Side-chain edits to a minibinder against a Clostridiaceae PRC-barrel domain-containing protein

The binder covered a surface of the target, a PRC-barrel domain-containing protein from Clostridiaceae, where hydrophobic side chains on β-strands lay beside basic residues and loops. All structures and binding outcomes described here were computed, not measured.

Target sequence: MYRTRDFIFKDVVNLSGNLLGFISDIILNFSDKRVQGFVVTPNSLFKKSLNIFLEDVVSFASIVVVTDTNRRKLLQFSNIKGMNVVNKKGYLIGIVEDILFHKSTFSIKALILSVGFINNFIDGKKILLIDDLILGEKNLLYRGESENLKFSNSPYKLLDLKEKGKA

Starting binder, 87 residues: MIEFDNQEDFLEFYKENKNNPKYAELFKLYEEAVKELGKSELEYGVLGEDKDGNLIAQLLFENEEDEDVVYVKIFVISKEELEKLMQ

At the outset, binder Y44 lay against target R3, L100, I112 and I127, while binder E3, D5 and D68 paired with basic target side chains. Each candidate was made from, and compared with, the parent sequence, meaning the best design up to that point. All edits refer to the binder.

The first candidate was G48Y/I74T. G48, in strand 2, had no persistent target contact, and I74, in strand 4, rested on target L149. Following these edits, the complex was predicted to be more stable, and both were carried forward. In a shifted pose, Y48 packed against target D123, G124 and K125 and hydrogen-bonded to the K125 backbone, while T74 met target N148. The added aromatic surface plausibly outweighed backbone hydrogen bonds lost at binder E49 and K51, although neither edit was tested alone.

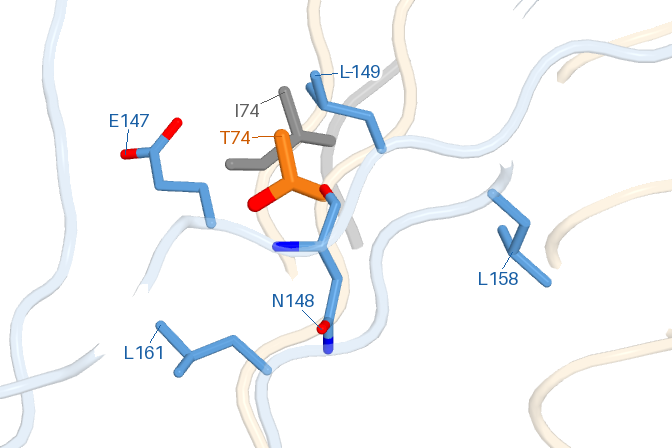
I74T near target N148 and L149, with the old side chain in gray, the new one in orange and target residues in blue. The close-ups each come from a single predicted structure, whose polar contacts are dashed; the discussion ignores those that don't recur across predictions.

E25K/L29K/T74I changed two helix 2 residues that lay off the target and reversed the edit beside target N148. Predicted binding held, and the parent sequence stayed. Neither lysine engaged the target, and I74 only grazed target K162. This suggested that tyrosine 48 had contributed more than threonine 74 to the earlier gain.

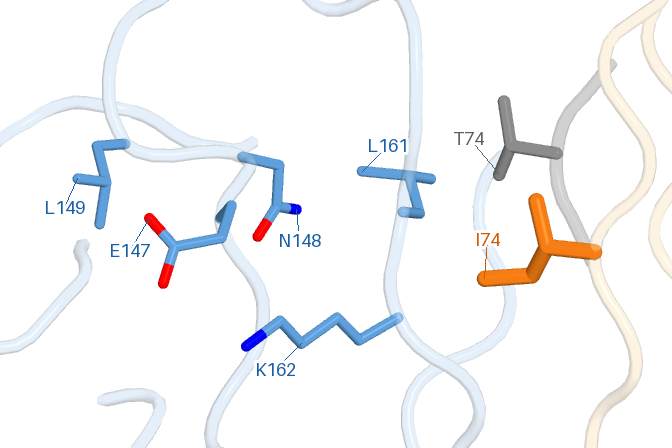
T74I with target N148, L149 and K162.

E43S/Q58L replaced two polar strand residues. E43 had packed against target M1 and hydrogen-bonded to its backbone; Q58 had touched target K126 and I127 and bonded to the I127 backbone. Per the model, the pair probably impaired recognition of the target. S43 made only a backbone-to-backbone bond with target M1, and L58 lay against target K125, K126 and I127 without hydrogen bonding. Reduced packing at position 43 or the shifted pose may have been responsible.

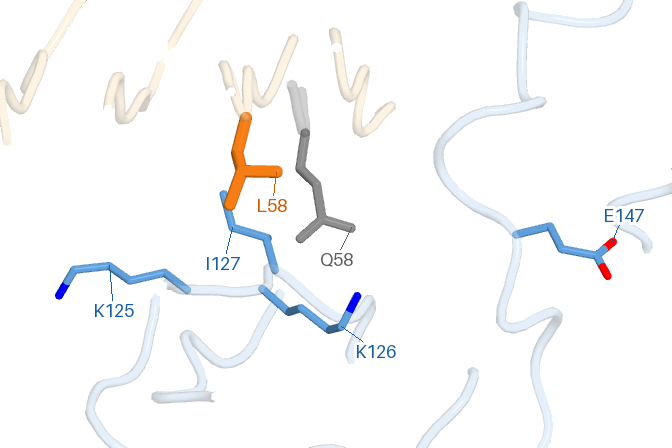
Q58L with target K125, K126 and I127.

Y44A/L60F removed the ring lying against target R3, L100, I112 and I127 and enlarged a strand 3 leucine that touched target M1. The predicted binding outlook was strongly negative. A44 reached only target L100, and binder E3 lost its salt bridge to target R3. F60 spread across target M1, K109, A110, I127 and L129, but these contacts apparently could not replace the tyrosine, or themselves disturbed the fit.

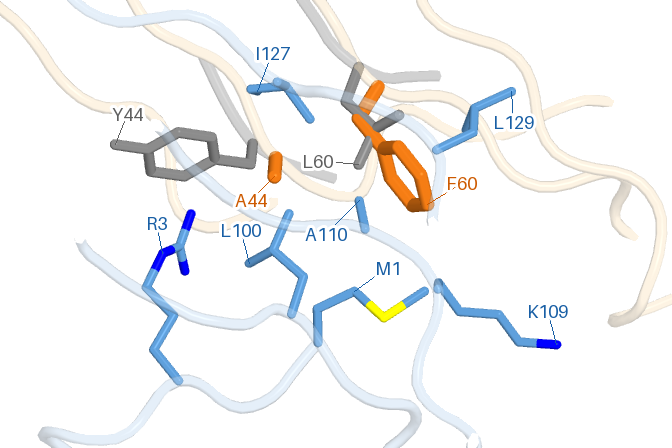
L60F and Y44A with target M1, R3, L100, A110, I127 and L129.

Q58H/E62Y altered the strand 3 glutamine beside target K126 and I127 and a glutamate hydrogen-bonded to target H102. The modelled complex was about equally stable, and the edits were not kept. H58 retained the packing and bonded to the target K125 backbone instead, while Y62 rested against H102. Similar contacts seemed to have been traded.

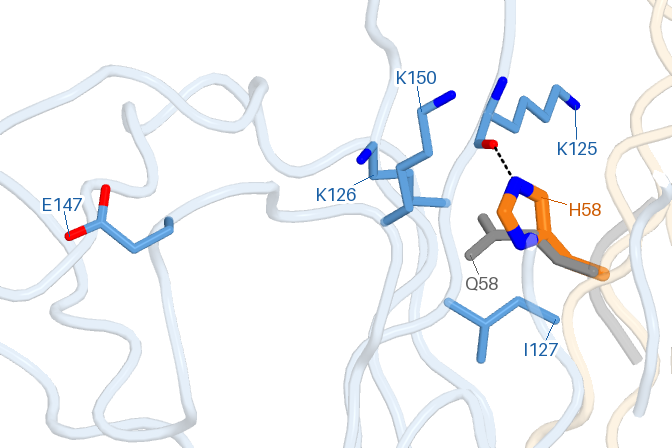
Q58H with target K125, K126 and I127.

L42A/E62I/Y71K combined another replacement of the glutamate bonded to target H102 with edits at two strand positions lacking steady contacts. Binding was predicted to improve, and this became the parent sequence. I62 packed against target M1, whereas A42 and K71 stayed unengaged. As the pose shifted, binder E67 gained a hydrogen bond to target T105 and a salt bridge to target K109. These bonds and the nonpolar contact with methionine could explain the gain, but no single edit could be credited.

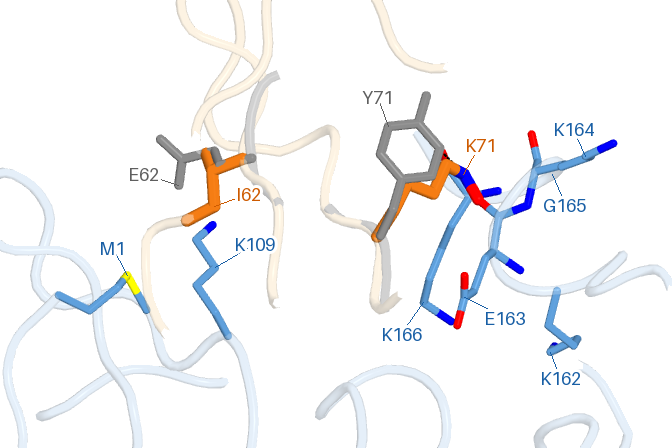
E62I and Y71K with target M1, K109 and the stretch from K162 to K166.

E67M/K71E changed the loop glutamate that touched target H102 and bonded to T105 and K109, along with the unengaged K71. The model indicated that recognition of the target was probably impaired. M67 kept the packing and a backbone hydrogen bond to K109, but lost the salt bridge and the bond to T105; E71 made no lasting contact. A nonpolar side chain seemed poorly suited to this polar, basic site.

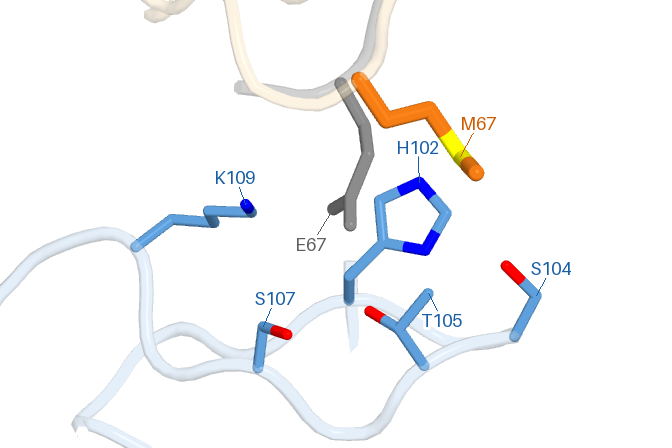
E67M with target H102, T105 and K109.

In M1I/E36K/L60K, binder M1 had rested on target G124 and K125, E36 had been off the interface, and L60 had lightly brushed target M1, L100, A110, I127 and L129. The computed outlook for binding was strongly negative. No reliable pose emerged, so new contacts could not be assigned. Placing a lysine charge among hydrophobic residues was a plausible cause, though the other edits may have contributed.

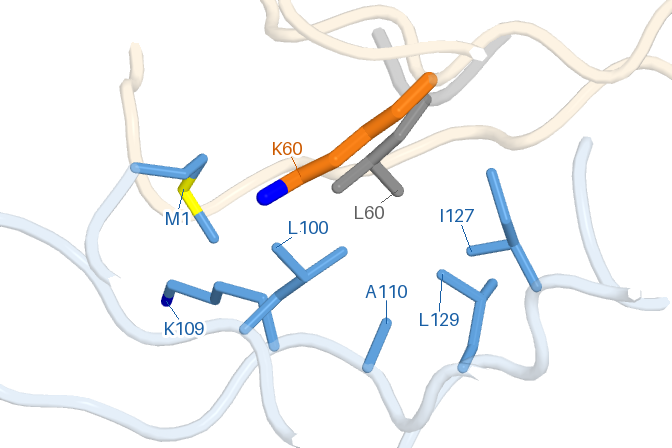
L60K overlaid on the parent pose, with target M1, L100, A110, I127 and L129.

E16K/V69K introduced lysines in helix 1 and strand 4, where neither original residue held the target. Following the edits, predicted stability of the complex was essentially unchanged, and the parent sequence was retained. Neither lysine found a partner, which probably explained why the added charge mattered little.

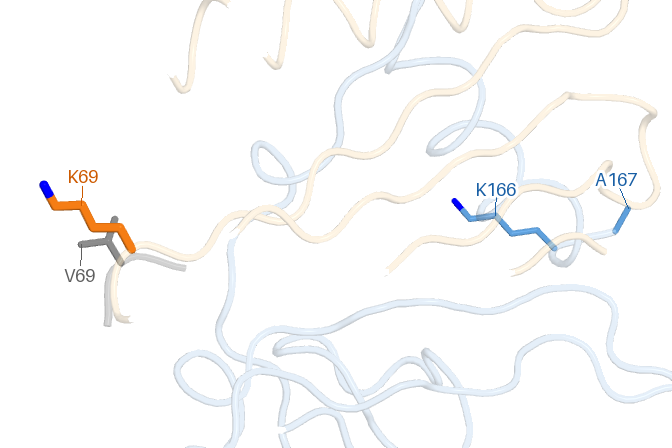
V69K with target K166 and A167.

L60M/E67Q made conservative changes to the leucine at the hydrophobic patch and the glutamate bonded to target T105 and K109. Modelled binding worsened. M60 packed against target M1, L100 and I127. Q67 hydrogen-bonded to target H102 and kept the backbone bond to K109, but lacked the salt bridge and the T105 bond. Together with E67M, this pointed to a need for the carboxylate, although both edits had companions.

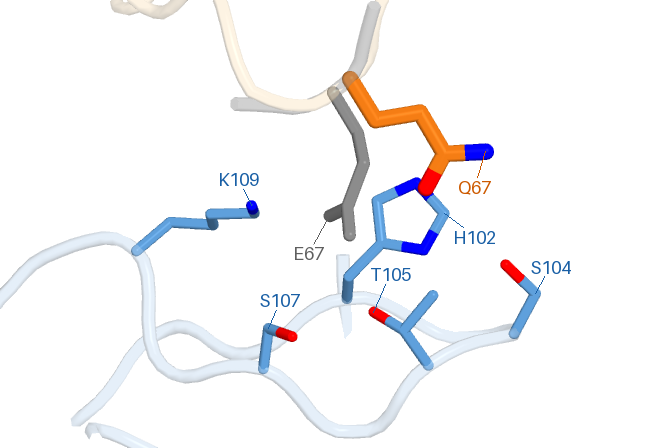
E67Q with target H102, T105 and K109.

Q58S/K73V shortened the glutamine that contacted target K126 and I127 and replaced an unengaged strand 4 lysine. Per the model, these edits probably enhanced recognition of the target, and both entered the parent sequence. S58 scarcely reached I127, while V73 packed against target L149. The pose shifted, and binder E43 regained a hydrogen bond to the target M1 backbone. The valine–leucine contact may have helped, as may the room left by serine; the hydrogen bond from Q58 was evidently dispensable.

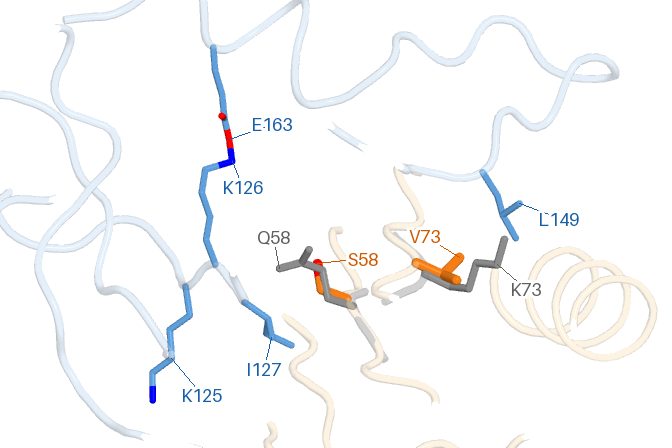
Q58S and K73V with target K126, I127 and L149.

L59F/F75I changed a strand 3 leucine with no steady contact and a strand 4 phenylalanine resting on target F151. The predicted binding outlook was neutral, and the edits were set aside. F59 only skimmed target I127, and I75 still packed against F151, suggesting that this contact did not require an aromatic ring.

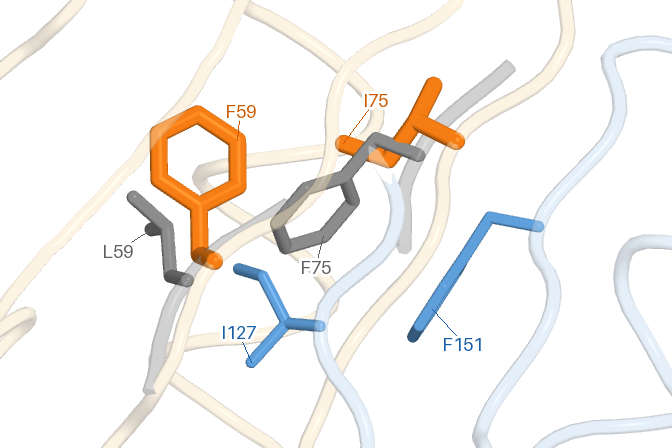
F75I and L59F with target I127 and F151.

V69K/E81Y edited two residues without persistent contacts, in strand 4 and helix 3. The computed complex was about as stable as before, so the parent sequence stood. K69 remained free, and Y81 brushed target S152 and N153. Binder T74 gained a hydrogen bond to target E147, but these peripheral contacts appeared to add little.

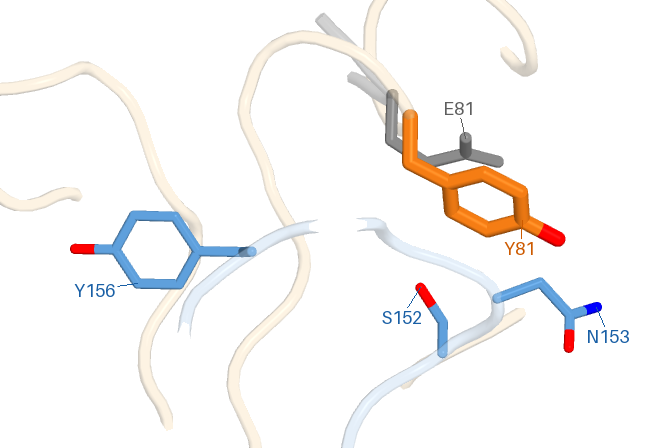
E81Y with target S152, N153 and Y156.

V72E/T74Y/I77T lay entirely in strand 4. V72 had packed against target I127 and L129, T74 had hydrogen-bonded to target N148, and I77 had no lasting contact. Binding was expected to worsen. E72 stayed against the same hydrophobic pair, Y74 exchanged the hydrogen bond for packing on target K126, and T77 remained unengaged. The cost of placing a carboxylate against nonpolar side chains was a likely contributor.

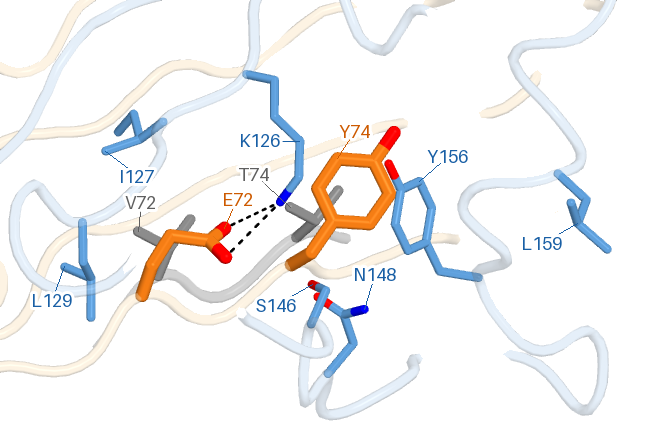
V72E and T74Y with target K126, I127, L129 and N148.

E43K/Y48S/V72W changed three contacting residues: E43 at target M1, Y48 along target D123 to K125, and V72 on target I127 and L129. According to the model, recognition was probably severely impaired. The binder could not be placed with confidence. Charge reversal near the target's amino terminus, loss of the tyrosine ring and crowding by tryptophan were all possible causes.

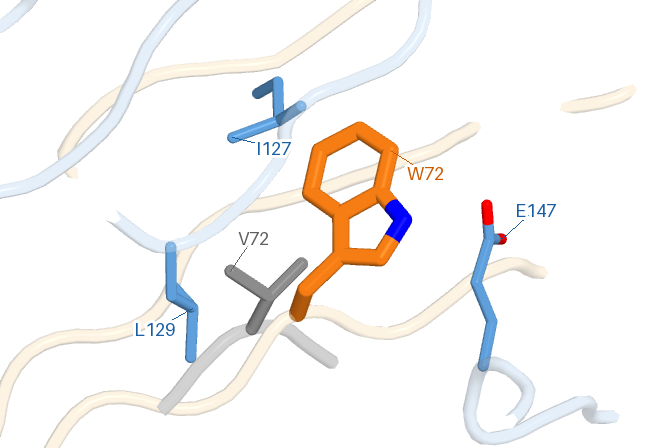
V72W with target I127, L129 and E147.

Y14M/E81Y/L85Q affected residues in helices 1 and 3 that had no stable contact with the target. The modelled outlook for binding was neutral, and none of the edits was kept. Y81 packed against target N153, while M14 and Q85 stayed clear. As before, a tyrosine at this rim seemed to offer little.

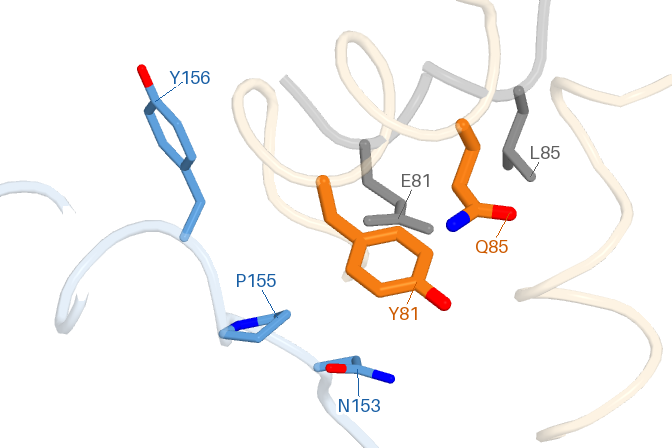
E81Y and L85Q with target N153, P155 and Y156.

In K51R/N54D/L60T, the loop residue K51 had touched target D123 and bonded to it through its backbone, N54 had been unengaged, and L60 had packed against target M1 and A110. Following these edits, the complex was predicted to be far less stable. No dependable pose was obtained. The shorter, more polar threonine may have fitted the hydrophobic patch poorly. Every candidate that replaced L60 had fared worse, though each also carried other edits.

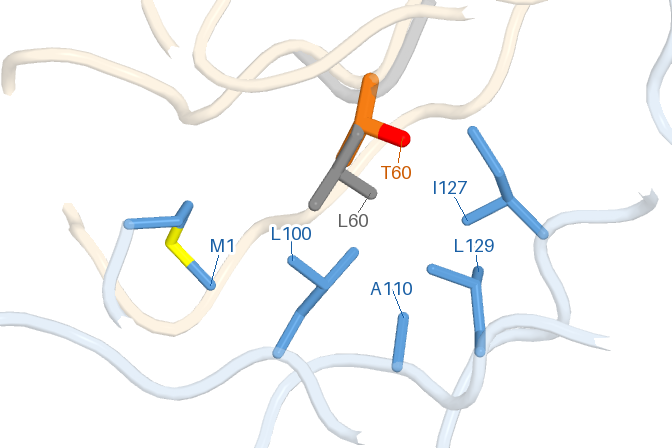
L60T overlaid on the parent pose, with target M1, L100, A110, I127 and L129.

L11E/L59F/E81Y changed residues in helix 1, strand 3 and helix 3, none in steady contact with the target. Predicted binding held, leaving the parent sequence in place. F59 again grazed target I127, and neither E11 nor Y81 engaged. The backbone bond from binder K51 to target D123 disappeared, as in other neutral candidates, and so was probably minor.

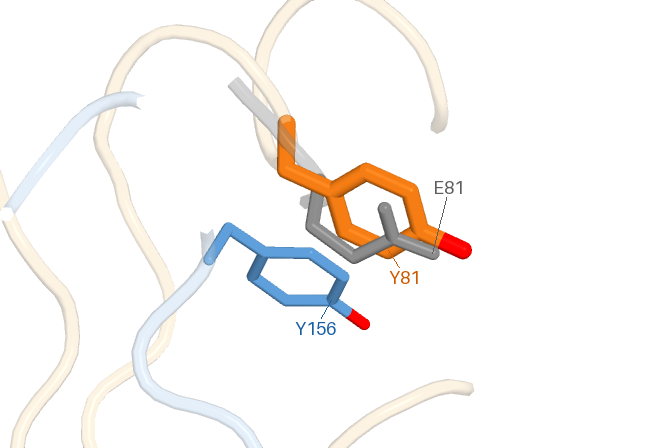
E81Y with target Y156.

The best design overall was the one reached with Q58S/K73V, carrying L42A/G48Y/Q58S/E62I/Y71K/K73V/I74T relative to the start. It was predicted to bind far better than the starting binder, with a confidently modelled interface.

Final sequence: MIEFDNQEDFLEFYKENKNNPKYAELFKLYEEAVKELGKSEAEYGVLYEDKDGNLIASLLFINEEDEDVVKVVTFVISKEELEKLMQ

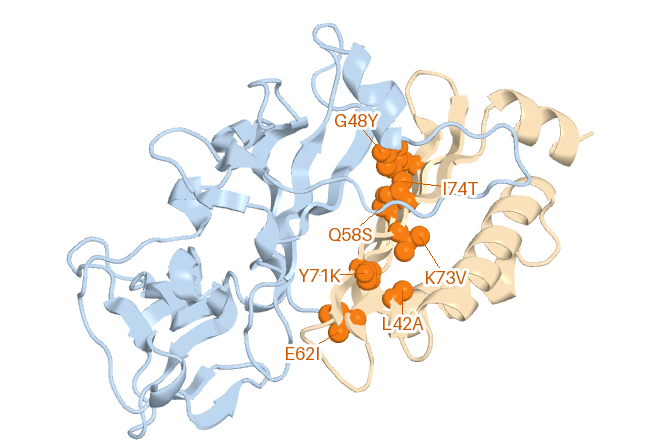
The final complex, with the target in pale blue, the binder in pale orange and side chains that differ from the start as orange spheres.

The predictions favored a binder that covered the target's hydrophobic strands with well-fitted side chains: tyrosine at binder position 44 against target L100, I112 and I127, leucine at 60 against target M1 and A110, and valine at 72 against target I127 and L129. The improved designs added tyrosine at 48 along target D123 to K125, isoleucine at 62 on target M1 and valine at 73 on target L149. A small serine sufficed at 58, and either phenylalanine or isoleucine served at 75 against target F151.

Around this core, the predictions favored acidic binder residues, particularly E67 facing target T105 and K109, and E43 at target M1. Binder E3, D5 and D68 also formed salt bridges with the target's basic rim, but were never edited. Since edits came in groups, these preferences remained inferences. The changes to avoid appeared to be charge or extra bulk at positions 60 and 72, other replacements of L60, shrinking either interface tyrosine, and removing the carboxylate at 43 or 67. Edits confined to residues away from the interface brought no predicted benefit.